The target is small ribosomal subunit protein uS8m from Acanthamoeba castellanii.

Target sequence: MSLLSNMISIVKVGYNARHLQVIVQNSKLCINVLSVLYKLGYIRGFIIKDQKNITILLKYINNKPAVRNIAVISTPGRRTYLKHKKLEKFLTKKDSGFLILSTSKGILTDEESNMFKIGGEALLKIN

Starting nanobody, numbered sequentially along the chain: QVQLVESGGGLVQPGGSLRLSCVASGFTSSSIILLMMGWFRQAPGKEREGLSLIYIGGDGRTSYSDSVKGRFTISRDNAKNTVYLQMNSLKPEDTAVYYCVAIVFRSYSRYRYWGQGTQVTVSS

Backbone model:
Amino acid sequence: MSLLSNMISIVKVGYNARHLQVIVQNSKLCINVLSVLYKLGYIRGFIIKDQKNITILLKYINNKPAVRNIAVISTPGRRTYLKHKKLEKFLTKKDSGFLILSTSKGILTDEESNMFKIGGEALLKIN
Amino acid sequence: QVQLVESGGGLVQPGGSLRLSCVASGFTSSSIILLMMGWFRQAPGKEREGLSLIYIGGDGRTSYSDSVKGRFTISRDNAKNTVYLQMNSLKPEDTAVYYCVAIVFRSYSRYRYWGQGTQVTVSS
Repeated sequence: MSLLSNMISIVKVGYNARHLQVIVQNSKLCINVLSVLYKLGYIRGFIIKDQKNITILLKYINNKPAVRNIAVISTPGRRTYLKHKKLEKFLTKKDSGFLILSTSKGILTDEESNMFKIGGEALLKIN
Repeated sequence: QVQLVESGGGLVQPGGSLRLSCVASGFTSSSIILLMMGWFRQAPGKEREGLSLIYIGGDGRTSYSDSVKGRFTISRDNAKNTVYLQMNSLKPEDTAVYYCVAIVFRSYSRYRYWGQGTQVTVSS
């Protein structure tokens, strides 16, 4: 189980339990993903106190989680890549959430990846 | 309701410059959060092409397509709810209708709003 998948599981459990924060293992991939989640407004922020742990500040709006659904897409046993054209189709869907992708230009949202006209590994989808 | 109004288009000679503006309005509810703004363009007979994006919150992170990187600069004035596209070293290939886009978060969903467009023509 990857550190990213563990982080997503911990976040989901934390929201279900109505926690204000959760603690996950530190990794560069997780930090980069958290930065995107913060910019999209899904979390209140995160704190990197040391090399071992990150504290994620969970966000609630009107007493409801800011995250409706979050799912890991690409896994070590089944990698999922999206070409640019398929990404374009995803972006035209009404009321869609966001894809977070690992690309040659870094960890990007679907909007950024589409603008660069590049595809990548679809890490997660979040609503 | 969310509205985007572009301005600043026109006719310019190759090598010249233009500055486009986009004024965003209609964010009357705290549940409607403006996340990103950007610029796309569409030339006759071609698909709409993304040019640049800017995050409205945080440190104002910007992104550029390879076709305009180094020549175009996106910036914002949050006090005026305005985003700009400074276009330098213009080429005939830059001739298109330029559209402002806003990416908005509301009720767990993303919505994309477009302006009506402003024409930019680069010719001698």

Nothing here is measured: all structures and effects on binding are computed predictions.

The first design changes the binder's phenylalanine 105 to leucine, arginine 110 to isoleucine and arginine 112 to leucine, all in CDR3. It is predicted to bind far more weakly than the starting nanobody. Originally, Phe105 rests against target Tyr42, Arg110 forms salt bridges with target Asp110 and Glu111, and Arg112 also pairs with that glutamate. Removing the positive charges from this acidic patch plausibly hurts, but the variant cannot be placed reliably, so its contacts are unknown. The start remains the parent sequence, the one on which further changes are made.

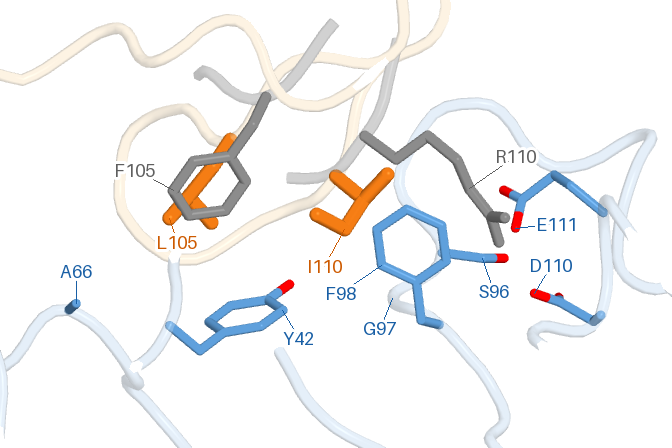
Arginine 110 to isoleucine and phenylalanine 105 to leucine, with old side chains gray, new ones orange, and target residues including Tyr42, Asp110 and Glu111 blue. These views use one predicted model apiece and draw its polar contacts as dashes; the discussion ignores those that don't recur across predictions.

Changing leucine 53 to asparagine, arginine 61 to serine and arginine 110 to leucine also gives a large predicted loss. In the parent's CDR2, Leu53 lies against target Glu111 and Met115, while Arg61 pairs with target Glu112. The design thus gives up both hydrophobic surface and charge. No trustworthy complex emerges, and the cost cannot be assigned to any one change.

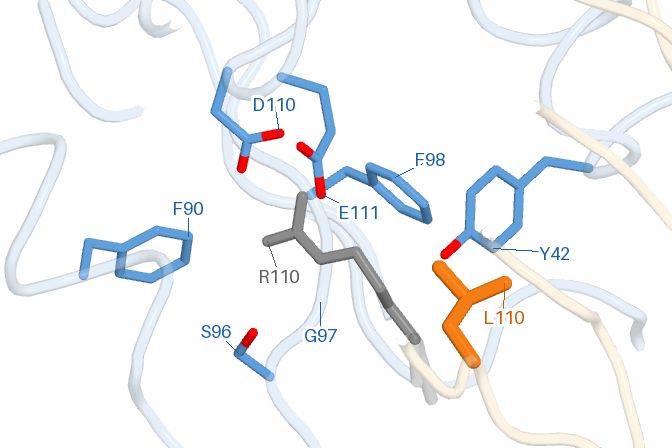
Arginine 110 to leucine, laid onto the parent's pose, near target Phe98, Asp110 and Glu111.

With leucine 34 to glycine, tyrosine 55 to methionine and phenylalanine 105 to leucine, the nanobody is predicted to bind more tightly. In CDR2, Tyr55 touches target Lys39 and hydrogen-bonds to Glu112; its replacement keeps Lys39 and reaches Leu40 instead. Binder Leu105 retains target Tyr42 and adds Phe98, while Gly34 in CDR1 grazes target Leu40, where the leucine has no stable contact. Elsewhere, binder Ile33 meets target Tyr42 and binder Asp59 pairs with target Lys39, although binder Leu35 loses its packing. Smaller or more flexible residues may let the loops settle better, but their contributions are not separated. This design becomes the parent sequence.

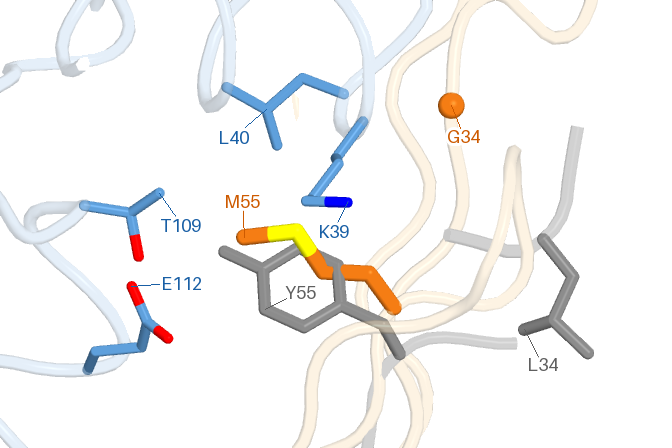
Tyrosine 55 to methionine and leucine 34 to glycine, with target Lys39, Leu40 and Glu112.

The next design combines glycine 34 to glutamine, arginine 61 to tyrosine and arginine 110 to tryptophan, and scores far below the parent sequence. Binder Gln34 hydrogen-bonds to the backbone of target Leu40, and the tryptophan covers target Leu91 and Phe98 while hydrogen-bonding to Asp110. However, the salt bridges of both arginines disappear, and the binder shifts, its Met36 and Leu53 losing contact with target Glu111. The new contacts apparently fail to compensate.

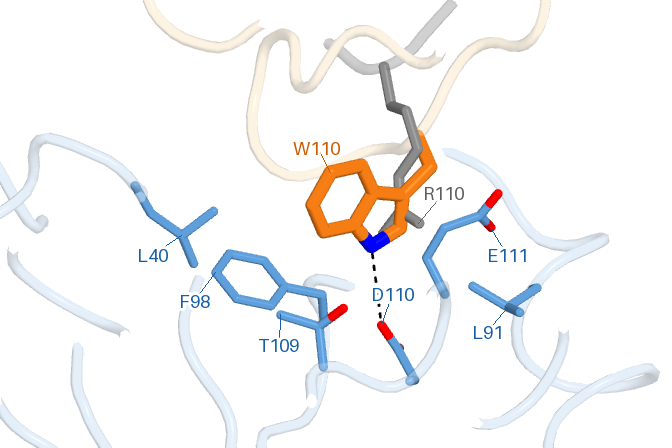
Arginine 110 to tryptophan, with the old binder laid onto the new pose, near target Leu91, Phe98 and Asp110.

Together, glycine 57 to tyrosine, arginine 110 to leucine and arginine 112 to histidine are predicted to diminish binding sharply. In CDR2, Tyr57 turns a glancing contact into packing along target Lys39, Leu40 and Gly41. Binder Leu110 still touches target Phe98 but cannot pair with the acids, and binder His112 offers target Glu111 a hydrogen bond in place of a salt bridge. Lost charge probably outweighs the added surface.

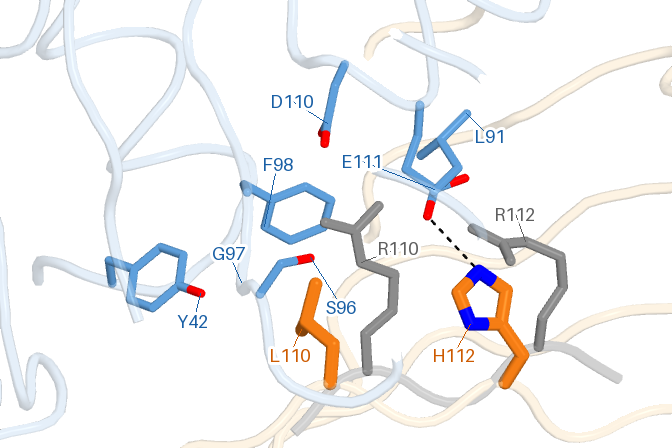
Arginine 110 to leucine and arginine 112 to histidine, beside target Leu91, Phe98, Asp110 and Glu111.

Changing glycine 34 to leucine, methionine 55 to tyrosine and arginine 112 to phenylalanine brings a large predicted loss. The restored Tyr55 regains its hydrogen bond to target Glu112, but binder Ile33 leaves target Tyr42 and binder Leu105 leaves target Phe98. The phenylalanine only brushes target Glu111, whereas the arginine pairs with it and hydrogen-bonds to the backbone of target Leu91. The reversions, the missing charge or both could be responsible.

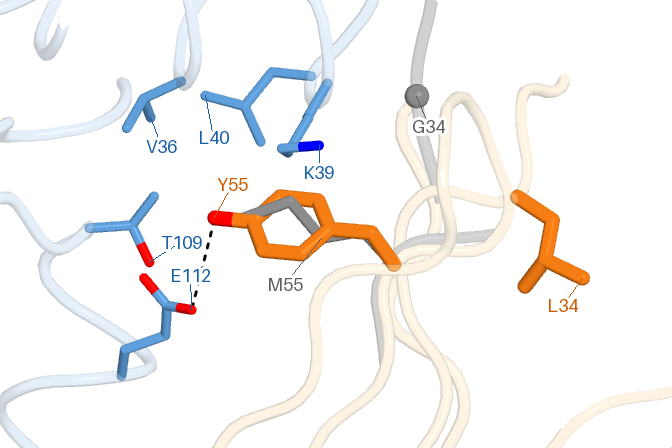
Methionine 55 to tyrosine and glycine 34 to leucine, with target Lys39, Leu40 and Glu112.

Arginine 110 to leucine, now on its own, is predicted to diminish binding. Leucine lies against target Gly97 and Phe98, but lacks the guanidinium group that hydrogen-bonds to the Gly97 backbone and bridges target Asp110 and Glu111. Nonpolar contact alone therefore seems insufficient here. The loss is smaller than when binder positions 57 and 112 change too, suggesting that those changes together add a cost.

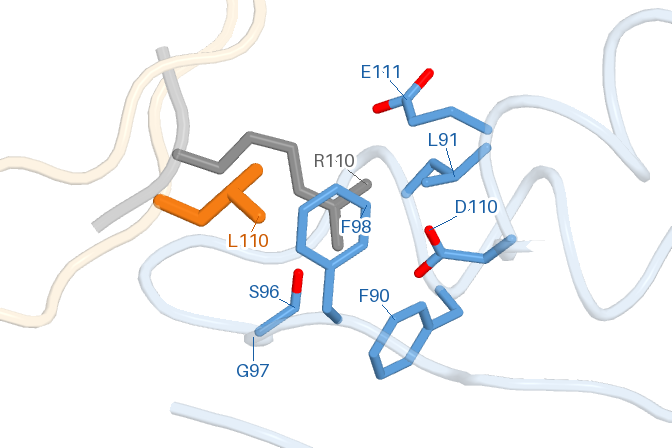
Arginine 110 to leucine among target Gly97, Phe98, Asp110 and Glu111.

Changing tyrosine 108 to glycine in CDR3 yields a predicted gain. The tyrosine leans on target Arg68, whereas glycine only skims target Arg68, Asp95 and Asn127. These contacts do not explain the improvement, though dropping a bulky ring might let the loop adopt an easier shape. Gly108 is carried forward in the new parent sequence.

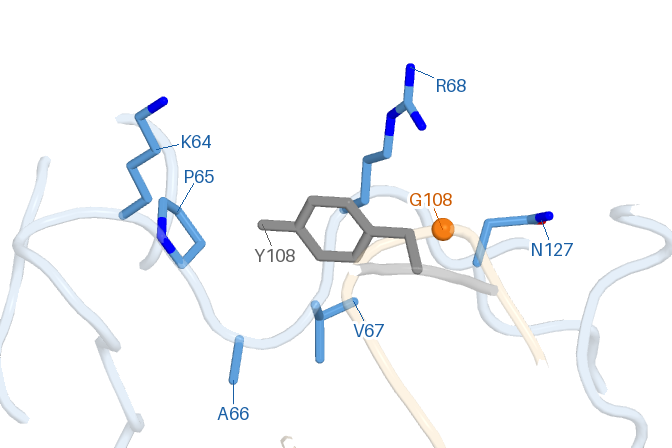
Tyrosine 108 to glycine, near target Ala66, Arg68 and Asn127.

A design with arginine 110 to tyrosine is predicted to bind much more weakly than this parent. Tyrosine contacts target Gly97 and Phe98, hydrogen-bonds to Glu111 and makes a backbone hydrogen bond with Lys94. Being neutral, it forms no salt bridges, and binder Ile33 also loses target Ile61 and Ala66. A hydroxyl appears to be a poor substitute for a positive charge beside adjacent carboxylates.

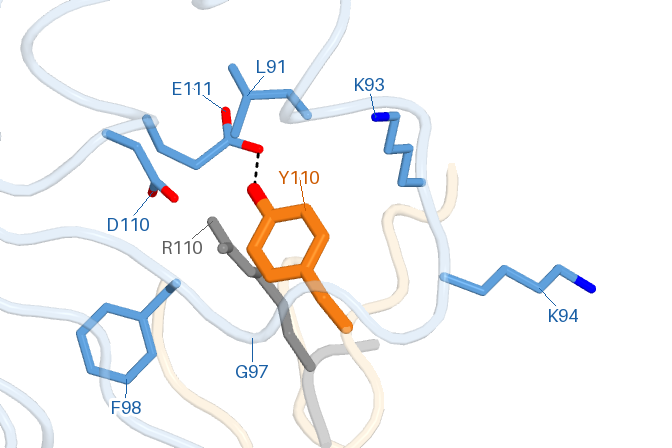
Arginine 110 to tyrosine, with target Lys94, Phe98, Asp110 and Glu111.

Arginine 61 to methionine, isoleucine 103 to lysine and leucine 105 to methionine put the next design far below the parent sequence. In CDR3, Lys103 gains a salt bridge to target Glu111, but Met105, while keeping target Phe98, gives up Leu40 and Tyr42. In CDR2, the salt bridges from Arg61 to target Glu112 and from Asp59 to target Lys39 both vanish. A new charge pair seemingly cannot make up for these scattered losses.

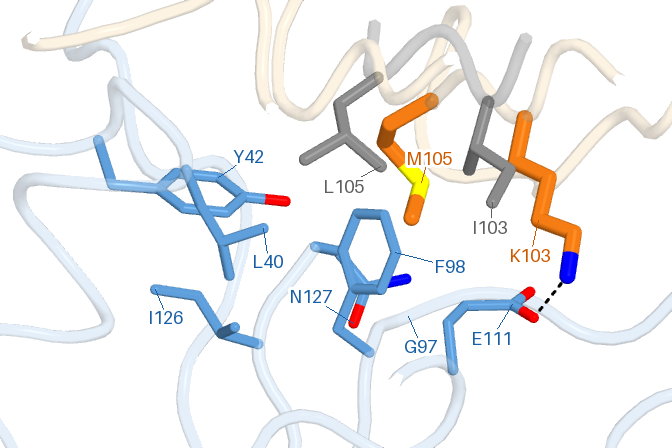
Leucine 105 to methionine and isoleucine 103 to lysine, with target Leu40, Tyr42, Phe98 and Glu111.

The combination of leucine 35 to phenylalanine, glycine 58 to alanine and arginine 61 to leucine scores below the parent sequence. Binder positions 35 and 58 go from marginal contact to nothing persistent. Leu61 still reaches target Glu112, but without arginine's salt bridge or its hydrogen bond to the backbone of target Ile107. Binder Asp59 again parts from target Lys39, so a weakened polar network is a reasonable explanation.

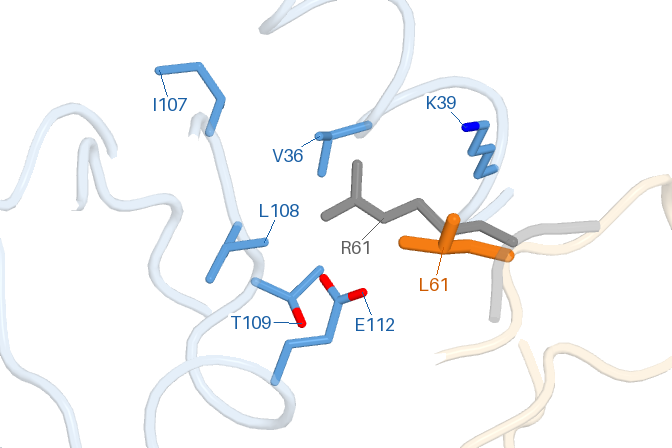
Arginine 61 to leucine, near target Lys39, Ile107 and Glu112.

Changing leucine 53 to valine, glycine 57 to glutamate and arginine 110 to tyrosine is predicted to diminish binding greatly. The parent's Leu53 nestles against target Glu111, Glu112 and Met115, which the shorter valine might struggle to reach. The variant's placement is too uncertain to tell, but the tyrosine change already causes a large predicted loss by itself.

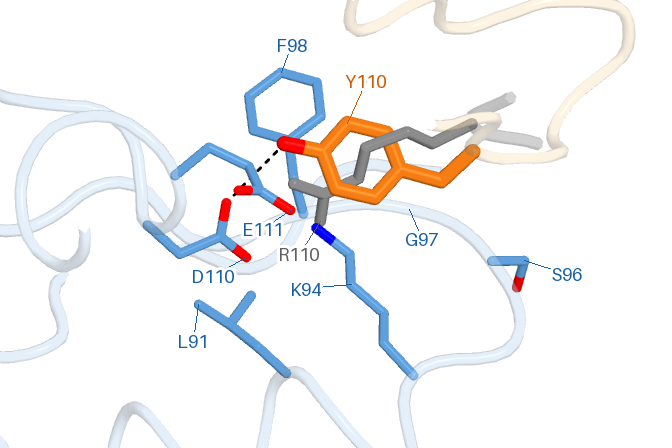
Arginine 110 to tyrosine, beside target Gly97, Phe98, Asp110 and Glu111.

For arginine 110 to glutamine alone, the outcome is a large predicted loss. Glutamine keeps contact with target Phe98 and hydrogen-bonds to target Asp110, but the salt bridges and the bond to the target's Gly97 backbone are gone. Alongside the leucine and tyrosine results, this suggests that the site needs arginine's combination of charge, reach and hydrogen bonding.

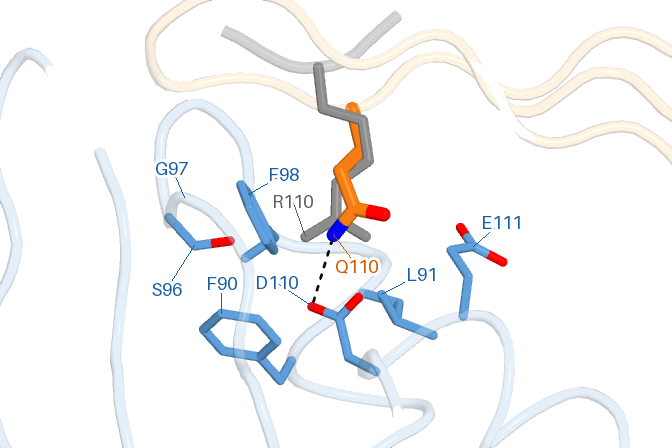
Arginine 110 to glutamine, with target Gly97, Phe98, Asp110 and Glu111.

With glycine 58 to leucine, arginine 61 to alanine and serine 107 to aspartate, the nanobody is predicted to bind more weakly. Binder Leu58 gains packing against target Tyr38, and position 107 stays at the fringe of target Arg68. Binder Ala61 touches target Lys39 but cannot pair with Glu112. The binder's Asp59 salt bridge also goes, and its Met36 and Met55 leave target Leu40, so both polar and hydrophobic losses may contribute.

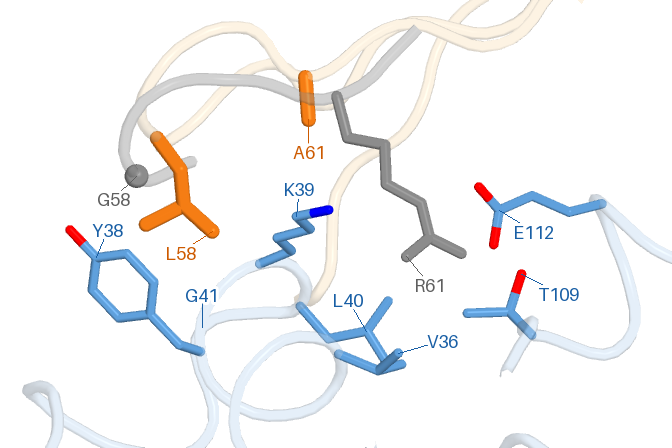
Arginine 61 to alanine and glycine 58 to leucine, near target Tyr38, Lys39 and Glu112.

Changing isoleucine 32 to valine in CDR1 leaves predicted binding about the same. Either side chain only grazes target Ile61, which probably explains why trimming it matters little, even though binder Ile33 loses target Ala66. The parent sequence is kept.

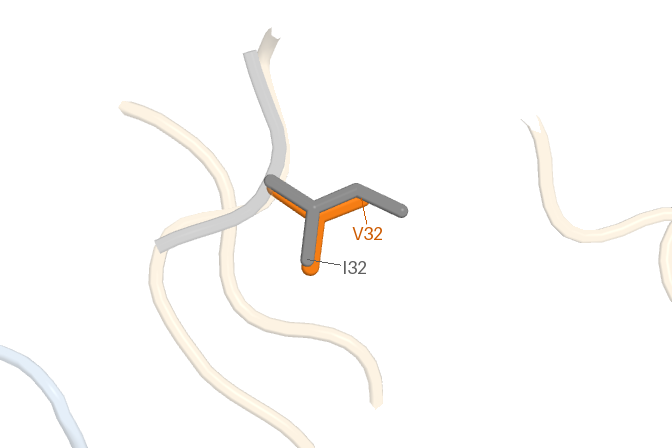
Isoleucine 32 to valine, with no target residue close enough to be drawn.

The best design overall carries leucine 34 to glycine, tyrosine 55 to methionine, phenylalanine 105 to leucine and tyrosine 108 to glycine. It is predicted to bind far more tightly than the start, with a confidently modelled interface.

Final sequence: QVQLVESGGGLVQPGGSLRLSCVASGFTSSSIIGLMMGWFRQAPGKEREGLSLIMIGGDGRTSYSDSVKGRFTISRDNAKNTVYLQMNSLKPEDTAVYYCVAIVLRSGSRYRYWGQGTQVTVSS

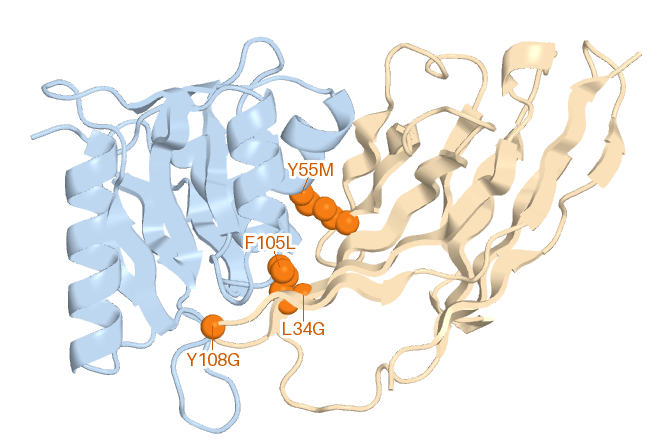
The whole final complex, with the target pale blue, the binder pale orange and side chains that differ from the start as orange spheres.

The predictions favor a binder that meets the target's acidic Asp110, Glu111 and Glu112 with arginines. The evidence is clearest for binder Arg110, where aliphatic, aromatic and neutral polar replacements each score lower on their own. Binder Arg61 and Arg112 also appear worth keeping, although they are only replaced alongside other changes. In the final model, binder Asp59 and framework Asp66 supply opposite charges for target Lys39 and Lys105, respectively.

Around these charges, the predictions favor nonaromatic hydrophobic side chains: binder Ile33, Met36, Met55 and Leu105 over the target's Leu40, Tyr42 and Phe98 patch, and binder Leu53 and Ile103 against the acidic helix. Glycine is preferred to tyrosine at binder position 108, while Gly34, Met55 and Leu105 are supported as a group, and position 32 tolerates valine. The main thing to avoid is trading the arginines' salt bridges for extra bulk or neutral hydrogen bonds.